# Designing a minibinder against a phage tail assembly chaperone-like protein

The target is a phage tail assembly chaperone-like domain-containing protein; the sequence used may be one domain of it.

Target sequence: MLIYYAQSTGGFYNSIDHANNLPEDAIKITDEEYRALFAAPFLNKCIESDAKGRPVLSDMSVNELTVRATSEKNWRDALLTATDRLIARDRDEMDDGGGTTLDQTQYTQLQAYRRAMRDWPQDEHFPATEHRPVAPSWLAGHL

The binder is a 69-residue helical minibinder.

Starting design: GEVDIEEAKEDPVALFDMVLSREPEEVREVVAEVLKRDSSEKIKRWVQFAVKYSSPETAEALKEALAQH

Modelled complex:
Amino acid sequence: MLIYYAQSTGGFYNSIDHANNLPEDAIKITDEEYRALFAAPFLNKCIESDAKGRPVLSDMSVNELTVRATSEKNWRDALLTATDRLIARDRDEMDDGGGTTLDQTQYTQLQAYRRAMRDWPQDEHFPATEHRPVAPSWLAGHL
Amino acid sequence: GEVDIEEAKEDPVALFDMVLSREPEEVREVVAEVLKRDSSEKIKRWVQFAVKYSSPETAEALKEALAQH
């Protein structure tokens, strides 16, 4: 598979299935370059064009990092708020003396996840979205 | 070939290879089916990353698939 990059669009293209639609400024890149570039989400980096139109890993600007940090804090706050209802319901159910919707394992996992979310801004990889705390698999079904 | 959804969670290159090997309409359908089977935040974040670095036509197809979640 031949892979191309075009500075004009910032996009990657495959010549096998799209041979006649490459931008005029498209350049070939090697498979090794391609794999290295797609490590960007894990490194707090972005893919930008250099002066020759080649794709390179670049440090995010201070402005972009600030915007991402704000977005990640907002995400964390929204998810803490959304899960507050599950904690409150579990407490009410325990006070009633009946069975709870969450079992003890789920409750423990939820509290651990909420703790990780509270600590997310102090993580060494913050604000890389790819390093967000991982939700328990069952949580999406309760939100 | 087809990309295993579980492997794609750990290898963003495998997921993007799936995107690059297909026409935009096919991408939309395949990614929509993937998201129906696994709507985890990890998969959604990777699809959003692919939007940023895909061709314009493919990026629109990816956005449509995300909107359908």

Every structure and every outcome on this page is computed by a model; nothing has been measured.

In the starting model, two binder helices do most of the work. Helix 2 lays Pro12, Val13, Phe16 and Leu20 against a greasy, aromatic patch of the target: Phe12 and Tyr13 on a strand, and Tyr34, Phe38 and Phe42 on a helix. Binder Asp17 hydrogen-bonds to target Tyr34, and the backbone of Leu20 hydrogen-bonds to target Asn14. Helix 4 adds Trp46 and Phe49 against target Phe38, a salt bridge from Lys52 to target Glu64, and Tyr53, which pairs with the Phe12 backbone and hydrogen-bonds to the Ile47 backbone. Beyond helix 4, Ser55 touches target Tyr13 and Pro56 touches target Thr9.

Each variant below is built on the best design so far and compared with it.

## 1. D17Q, R45E

By the model's reckoning, the D17Q, R45E variant is about as good a binder as the starting design, which stays the best design so far. Asp17, on helix 2, hydrogen-bonds to target Tyr34 through both side chain and backbone; Gln17 still lies against Tyr34 but loses both bonds. On helix 4, Arg45 only grazes target Thr129, whereas Glu45 hydrogen-bonds to it, at the price of sitting near the like-charged Glu130. The gain at one position may offset the loss at the other.

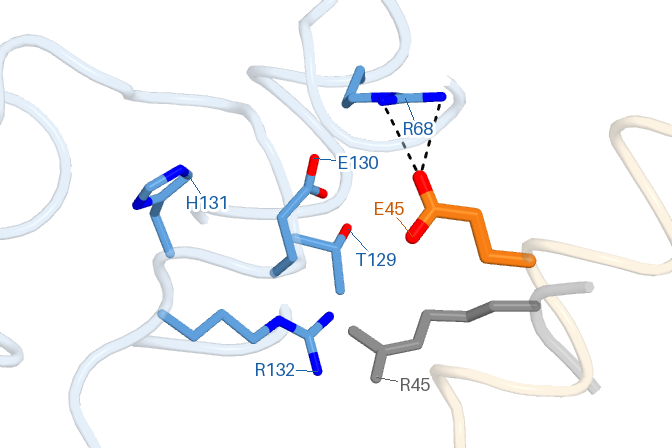
Close-up of R45E, with the old side chain in gray, the new one in orange and target residues, including Thr129 and Glu130, in blue. The close-ups each come from a single predicted structure, whose polar contacts are dashed; the text follows the consensus of the predictions, so the two can differ.

## 2. S21E, F49V

Model output for S21E, F49V: strongly impaired binding to the target, so neither edit is kept. In the starting design, Ser21 lies at the edge of the interface, close to target Asn14 and Asp17, while Phe49 on helix 4 packs against target Phe38, Ala40 and Pro41. The variant's own pose is too uncertain to read new contacts from. Valine is smaller than phenylalanine and has no ring, so it probably fills the space beside Phe38 less well, but Glu21 may share the blame.

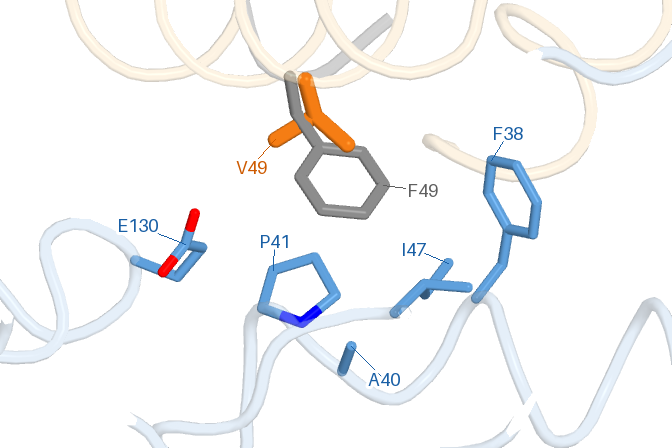
Close-up of F49V laid onto the earlier design's pose, with target Phe38, Ala40 and Pro41 among the residues drawn.

## 3. E10K, L20Y, E23S

When E10K, L20Y and E23S are introduced together, the complex with the target is predicted to be much tighter, and all three edits are carried forward. Residue 10 has no steady target contact before or after. Tyr20 keeps Leu20's backbone bond to target Asn14 and its packing on Phe12 and Tyr34, but trades Tyr13 for Phe38. In the loop after helix 2, Glu23 merely brushes target Asp17, while Ser23 packs there and forms a backbone hydrogen bond. Removing a negative charge beside Asp17 may help, though the variant does not separate the three edits.

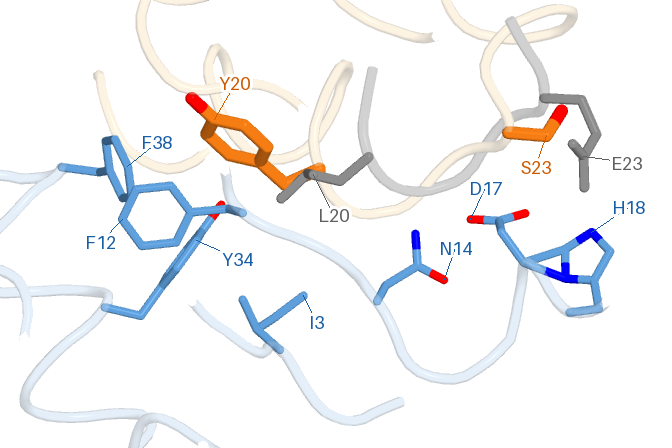
Close-up of L20Y and E23S, with target Phe12, Asn14, Asp17, Tyr34 and Phe38 among the residues drawn.

## 4. Y20M, R45E

By the model's reckoning, the Y20M, R45E variant is a weaker binder than the best design so far, and it is dropped. Tyr20 packs on target Phe12, Tyr34 and Phe38. Met20 gives up Phe38 but touches Met1, Ile3, Phe12, Tyr13, Asn14 and Tyr34, and keeps the backbone bond to Asn14. Arg45 sits near the like-charged target Arg68; Glu45 instead lies near the like-charged Glu72 and packs on Thr129. On paper the contacts grow, so they do not explain the drop.

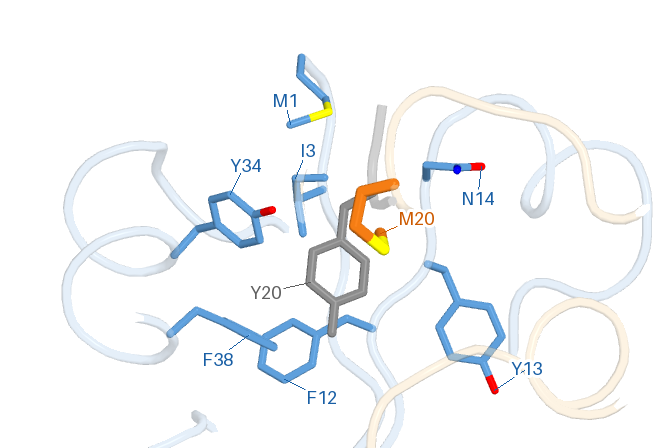
Close-up of Y20M, with target Met1, Ile3, Phe12, Tyr34 and Phe38 among the residues drawn.

## 5. Y20L, S21W, E57H

Model output for Y20L, S21W, E57H: impaired binding to the target, and the best design so far is unchanged. Leu20 exchanges Tyr20's contact with target Phe38 for Ile3 and Tyr13, and keeps Phe12, Tyr34 and the backbone bond to Asn14. Trp21 spreads over Met1, Ile3 and Asn14, where Ser21 touches only Met1. On helix 5, His57 gains a hydrogen bond to target Asn21. Elsewhere, Ser23 loses its backbone bond to target Asp17. That loss may count, but the contacts do not settle which edit is at fault.

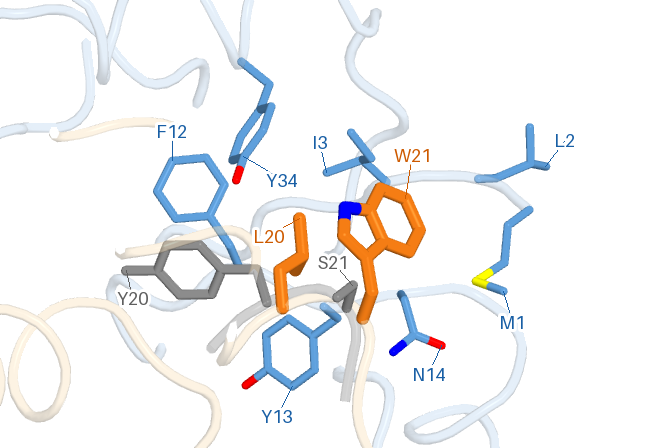
Close-up of Y20L and S21W, with target Met1, Ile3, Phe12, Tyr13 and Asn14 among the residues drawn.

## 6. Y20L, W46R, S55P

When Y20L, W46R and S55P are introduced, the complex with the target is predicted to be tighter, and this variant becomes the best design so far. Leu20 again swaps target Phe38 for Ile3 and Tyr13, adds packing on Asn14, and keeps its backbone bond there. On helix 4, Trp46 packs on target Phe42, while Arg46 turns to Glu130 and forms a salt bridge. In the loop, Pro55 reaches both Phe12 and Tyr13, where Ser55 reaches only Tyr13. The new pairing of opposite charges is a likely contributor, but the three edits are not tested apart.

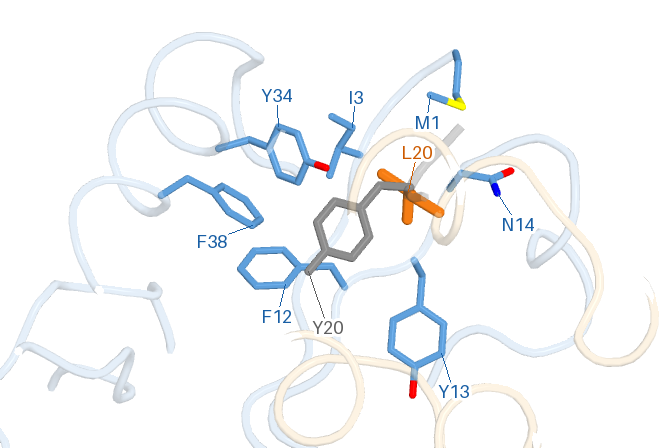
Close-up of Y20L, with target Ile3, Phe12, Tyr13, Asn14, Tyr34 and Phe38 among the residues drawn.

## 7. L20M, P55Q

By the model's reckoning, the L20M, P55Q variant is a weaker binder than the best design so far, so Leu20 and Pro55 stay. Met20 keeps its packing on target Tyr13, Asn14 and Tyr34 but loses Ile3, Phe12 and the backbone bond to Asn14. Gln55 holds on to Tyr13 and lets go of Phe12. Both edits thin out the contact with Phe12, and the polar glutamine probably suits that greasy surface less than proline does.

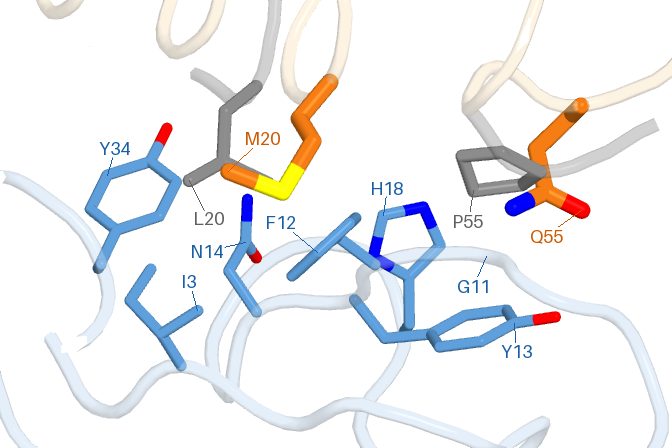
Close-up of L20M and P55Q, with target Ile3, Phe12, Tyr13, Asn14 and Tyr34 among the residues drawn.

## 8. L20F, R46A, F49Y

Model output for L20F, R46A, F49Y: strongly impaired binding to the target, and none of the edits is kept. Phe20 matches every contact of Leu20, including the backbone bond to target Asn14. Ala46 has no steady contact, so the salt bridge from Arg46 to target Glu130 is gone. Tyr49 keeps only Pro41 of the four residues Phe49 packs against, losing Phe38, Ala40 and Ile47. A neutral, short alanine cannot replace arginine's charge pairing, which may explain part of the fall.

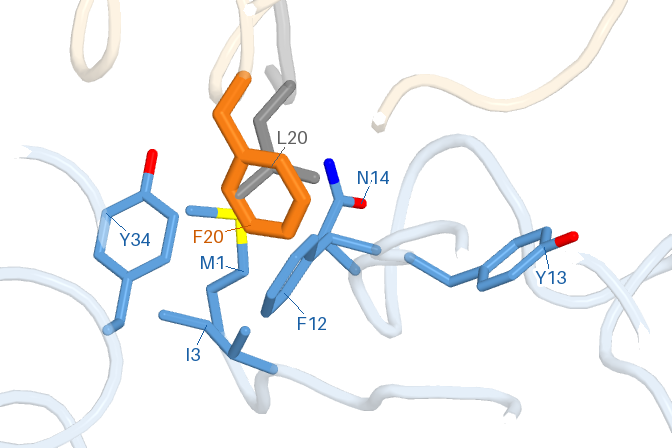
Close-up of L20F, with target Met1, Ile3, Phe12, Tyr13, Asn14 and Tyr34 drawn.

## 9. L20M, E41A, R46S

When L20M, E41A and R46S are introduced, the complex with the target is predicted to be much weaker, and the best design so far stands. Met20 keeps the backbone bond to target Asn14 but loses packing on Ile3 and Tyr34. At the start of helix 4, Glu41 packs on target Arg132, while Ala41 only skims it. Ser46, like the alanine tried before it, makes no steady contact and forfeits the salt bridge to Glu130. Losing charged partners for both Arg132 and Glu130 is a plausible cause, though Met20 may add to it.

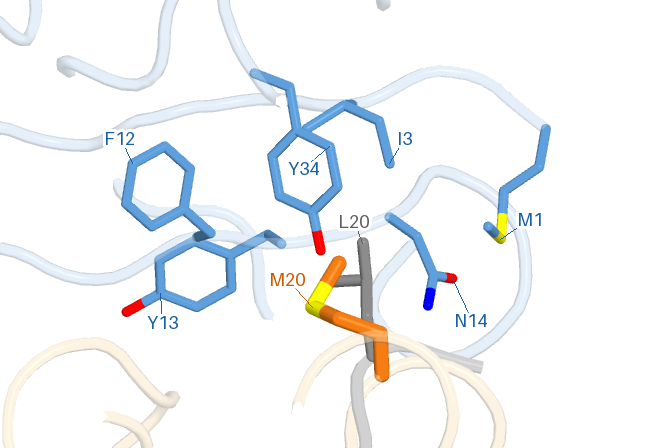
Close-up of L20M, with target Ile3, Phe12, Tyr13, Asn14 and Tyr34 among the residues drawn.

## 10. V13M, R45E

By the model's reckoning, the V13M, R45E variant is a stronger binder than the best design so far, and both edits are carried forward. On helix 2, Met13 keeps Val13's packing on target Tyr34 and Phe38 and adds Arg35. Arg45 has a salt bridge to target Glu72 and hydrogen bonds to Ser71 and Thr129, but crowds the like-charged Arg68 and Arg132. Glu45 keeps only the bond to Thr129 and sits near Glu130. Elsewhere, Lys42 gains a salt bridge to Glu130 and Lys52 one to Glu64. Relief from the positive crowding may help, but the balance is uncertain.

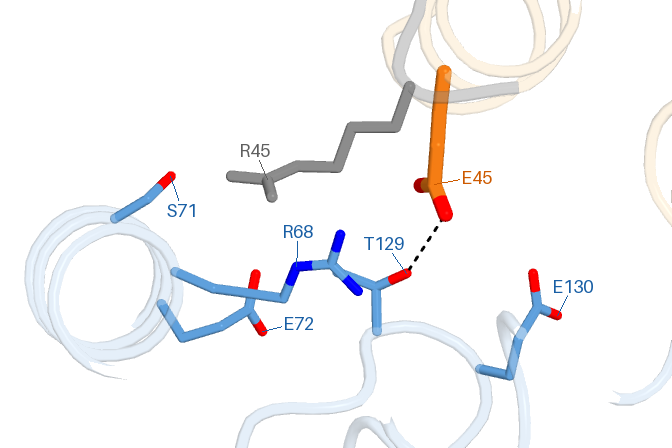
Close-up of R45E, with target Arg68, Ser71, Glu72, Thr129 and Glu130 drawn.

## 11. E45I, P56L

Model output for E45I, P56L: strongly impaired binding to the target, so Glu45 and Pro56 remain. Ile45 still packs on target Thr129 but loses Glu45's hydrogen bond to it, while also removing the like charge near Glu130. At the start of helix 5, Pro56 packs on target Thr9, and Leu56 finds no steady contact. Isoleucine's side chain cannot hydrogen-bond, which may matter beside Thr129, but the two losses arrive together.

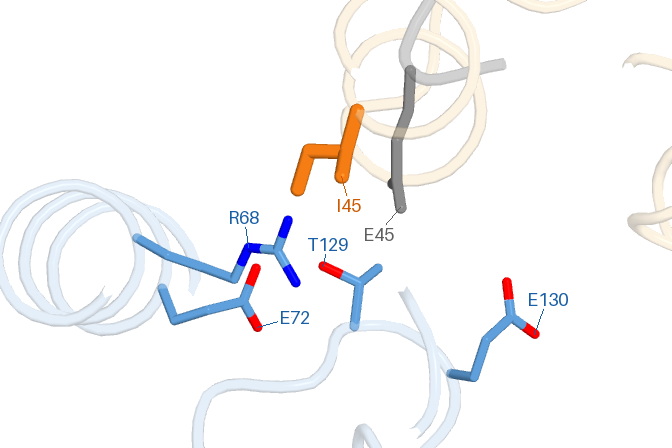
Close-up of E45I, with target Arg68, Glu72, Thr129 and Glu130 drawn.

## 12. F16V, S21D, S54D

When F16V, S21D and S54D are introduced, the complex with the target is predicted to be much weaker, and the variant is dropped. Phe16 sits mid-helix 2 and packs on target Phe12, Tyr34 and Phe38. Ser21 lies near target Asn14 and Asp17, and Ser54 brushes Gly11. The new contacts cannot be read with any confidence. Valine offers less bulk than phenylalanine and no ring among these aromatics, a probable handicap, while the two added negative charges may also contribute.

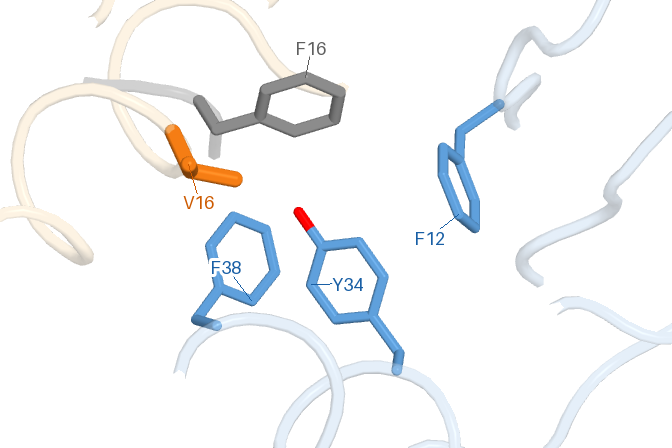
Close-up of F16V laid onto the earlier design's pose, with target Phe12, Tyr34 and Phe38 drawn.

## 13. L20A, Y53F

By the model's reckoning, the L20A, Y53F variant is a far weaker binder than the best design so far, which is kept. Leu20 packs on target Ile3, Phe12, Tyr13, Asn14 and Tyr34. Tyr53, near the end of helix 4, packs on Phe12 and Ile47, and its side chain hydrogen-bonds to the Ile47 backbone. The variant's pose is unclear, but alanine is much smaller than leucine and phenylalanine lacks tyrosine's hydroxyl, so both positions probably lose something.

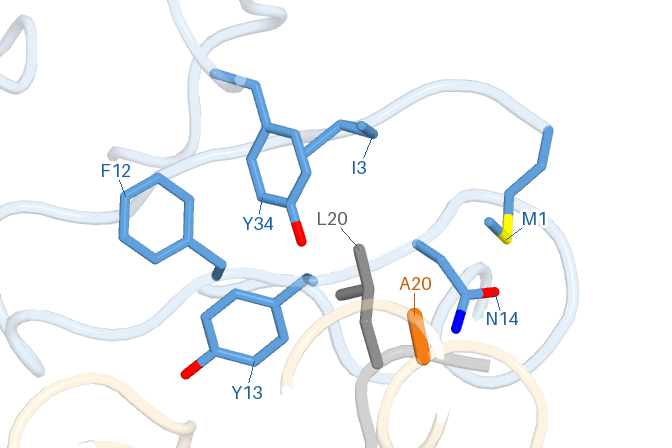
Close-up of L20A laid onto the earlier design's pose, with target Ile3, Phe12, Tyr13, Asn14 and Tyr34 among the residues drawn.

## 14. F49Y, K52R, Y53R

Model output for F49Y, K52R, Y53R: strongly impaired binding to the target, and helix 4 keeps its earlier residues. Before the edits, Phe49 packs on target Phe38, Lys52 forms a salt bridge with Glu64, and Tyr53 sits against Phe12 and Ile47 with its hydrogen bonds. No trustworthy set of new contacts emerges. Arg52 keeps the positive charge, so a likelier weak point is Arg53, which puts a charge where an aromatic ring rests on greasy residues.

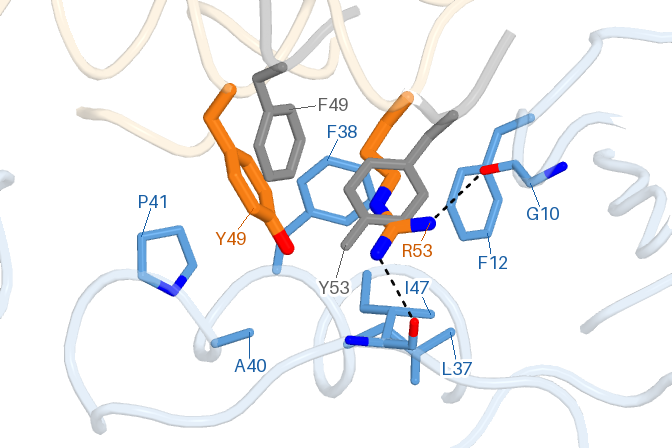
Close-up of Y53R and F49Y, with target Phe12, Phe38, Ala40, Pro41 and Ile47 among the residues drawn.

## 15. L20N, E41D, P56L

When L20N, E41D and P56L are introduced, the complex with the target is predicted to be much weaker, and none of them is carried forward. Leu20 has its broad packing around target Phe12 and Tyr34, Glu41 has a salt bridge with Arg132, and Pro56 packs on Thr9. The model does not settle on a pose for the variant. Asparagine is polar and probably a poor match for the greasy pocket around residue 20; the shorter Asp41 and the loss of Pro56 may matter too.

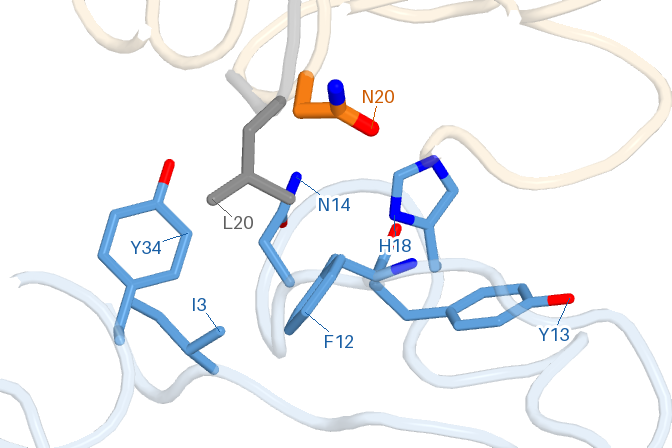
Close-up of L20N laid onto the earlier design's pose, with target Ile3, Phe12, Tyr13, Asn14 and Tyr34 among the residues drawn.

## 16. F16L, D17V, E45H

By the model's reckoning, the F16L, D17V, E45H variant is a far weaker binder than the best design so far, and it goes no further. Phe16 packs on target Phe12, Tyr34 and Phe38, Asp17 hydrogen-bonds to Tyr34, and Glu45 hydrogen-bonds to Thr129. What replaces these contacts is not clear from the model. Leucine is greasy but not aromatic, and valine's side chain cannot hydrogen-bond to Tyr34, so the helix 2 edits are plausible causes.

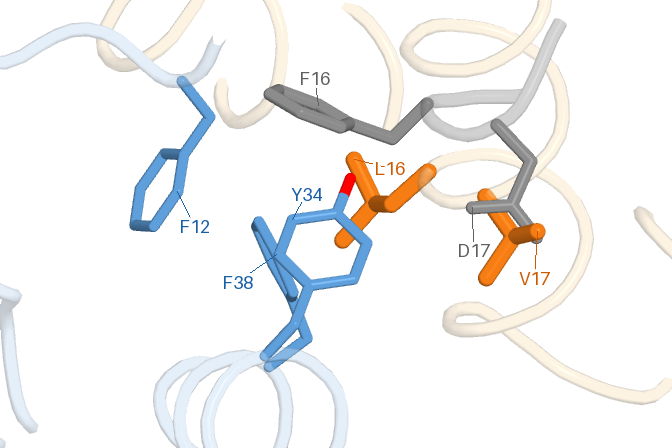
Close-up of F16L and D17V, with target Phe12, Tyr34 and Phe38 drawn.

## 17. F16H, K52R, P56E

Model output for F16H, K52R, P56E: strongly impaired binding to the target, leaving the best design so far in place. His16 keeps Phe16's packing on target Phe12, Tyr34 and Phe38 and gains a hydrogen bond to Tyr34, while neighboring Asp17 loses its own. Arg52 retains the salt bridge to Glu64 but comes near the like-charged Arg68. Glu56 loses Pro56's packing on Thr9. Histidine is more polar than phenylalanine, which may cost more in this aromatic setting than the new bond returns.

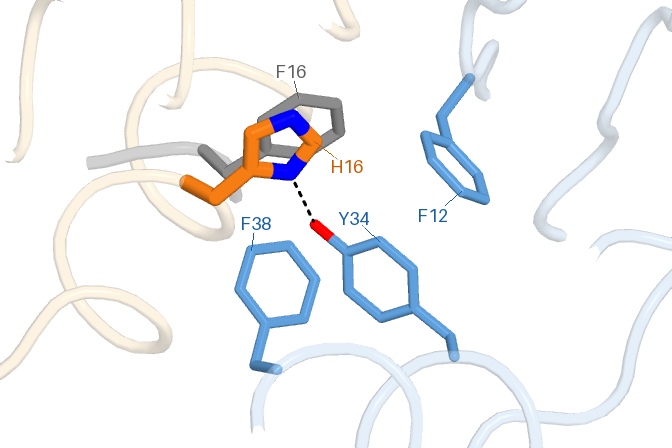
Close-up of F16H, with target Phe12, Tyr34 and Phe38 drawn.

## 18. M13V, F16H, L20M

When M13V, F16H and L20M are introduced, the complex with the target is predicted to be much weaker, and the variant is dropped. Val13 packs on the same target residues as Met13: Tyr34, Arg35 and Phe38. His16 keeps Phe12 and Phe38 and hydrogen-bonds to Tyr34, but no longer packs on it. Met20 matches Leu20's packing yet loses the backbone bond to Asn14. The polar histidine among aromatics is again a plausible cause, with the lost backbone bond a second candidate.

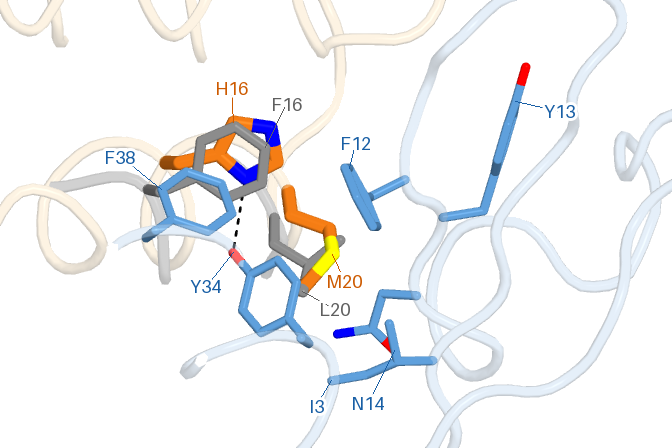
Close-up of L20M and F16H, with target Ile3, Phe12, Tyr13, Asn14, Tyr34 and Phe38 drawn.

## The best design overall

The best design is the V13M, R45E variant, predicted to bind far better than the starting design. It differs from the start by E10K, V13M, E23S, R45E, W46R and S55P; residue 20 is leucine again, as at the outset.

Final design: GEVDIEEAKKDPMALFDMVLSRSPEEVREVVAEVLKRDSSEKIKERVQFAVKYSPPETAEALKEALAQH

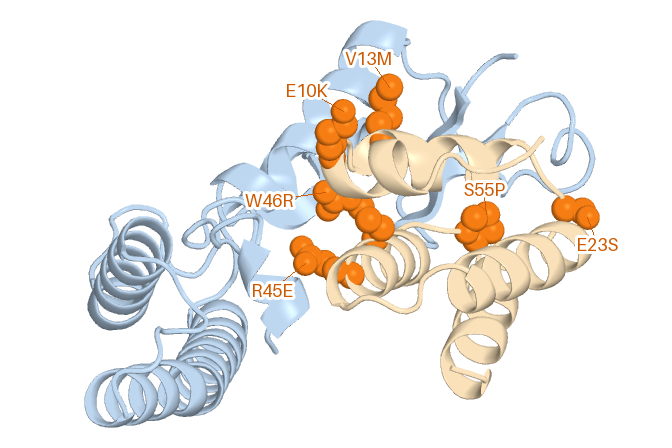
The whole final complex, with the target in pale blue, the binder in pale orange and the side chains that differ from the start as orange spheres.

## What this target wants from a binder

The predictions favor a greasy, aromatic helix face against target Phe12, Tyr34 and Phe38, framed by charged and hydrogen-bonding residues. Most edits were tested in company, so these are leanings rather than proofs.

On helix 2, position 16 wants phenylalanine: valine, leucine and histidine all appear only in much weaker variants. Position 20 favors leucine, with its backbone bonded to target Asn14. Tyrosine also features in a strong variant, but methionine, alanine, asparagine and phenylalanine appear only in weaker ones. Position 13 accepts valine or methionine, with a tentative lean to methionine. Asp17 is worth keeping for its bond to Tyr34, though glutamine came out about even alongside R45E.

On helix 4, position 49 favors phenylalanine over valine or tyrosine, and position 53 favors tyrosine, which combines a ring with a hydrogen bond to the Ile47 backbone. Lysine at 52 suits Glu64; arginine keeps that charge pairing but appears only in much weaker variants. Near the target's end, Arg46 and Lys42 pair with Glu130, and Glu41 pairs with Arg132. Glu45 offers Thr129 a hydrogen bond, but its closeness to Glu130 makes it a compromise.

In the loop and at the start of helix 5, prolines at 55 and 56 fit against Phe12, Tyr13 and Thr9. Serine at 23 is favored beside target Asp17.

The predictions advise against polar or undersized side chains in the aromatic patch, against losing the charge at position 46, and against large or acidic replacements for Ser21. They also warn that more contacts do not guarantee a better design: several variants keep or extend their packing and still come out weaker.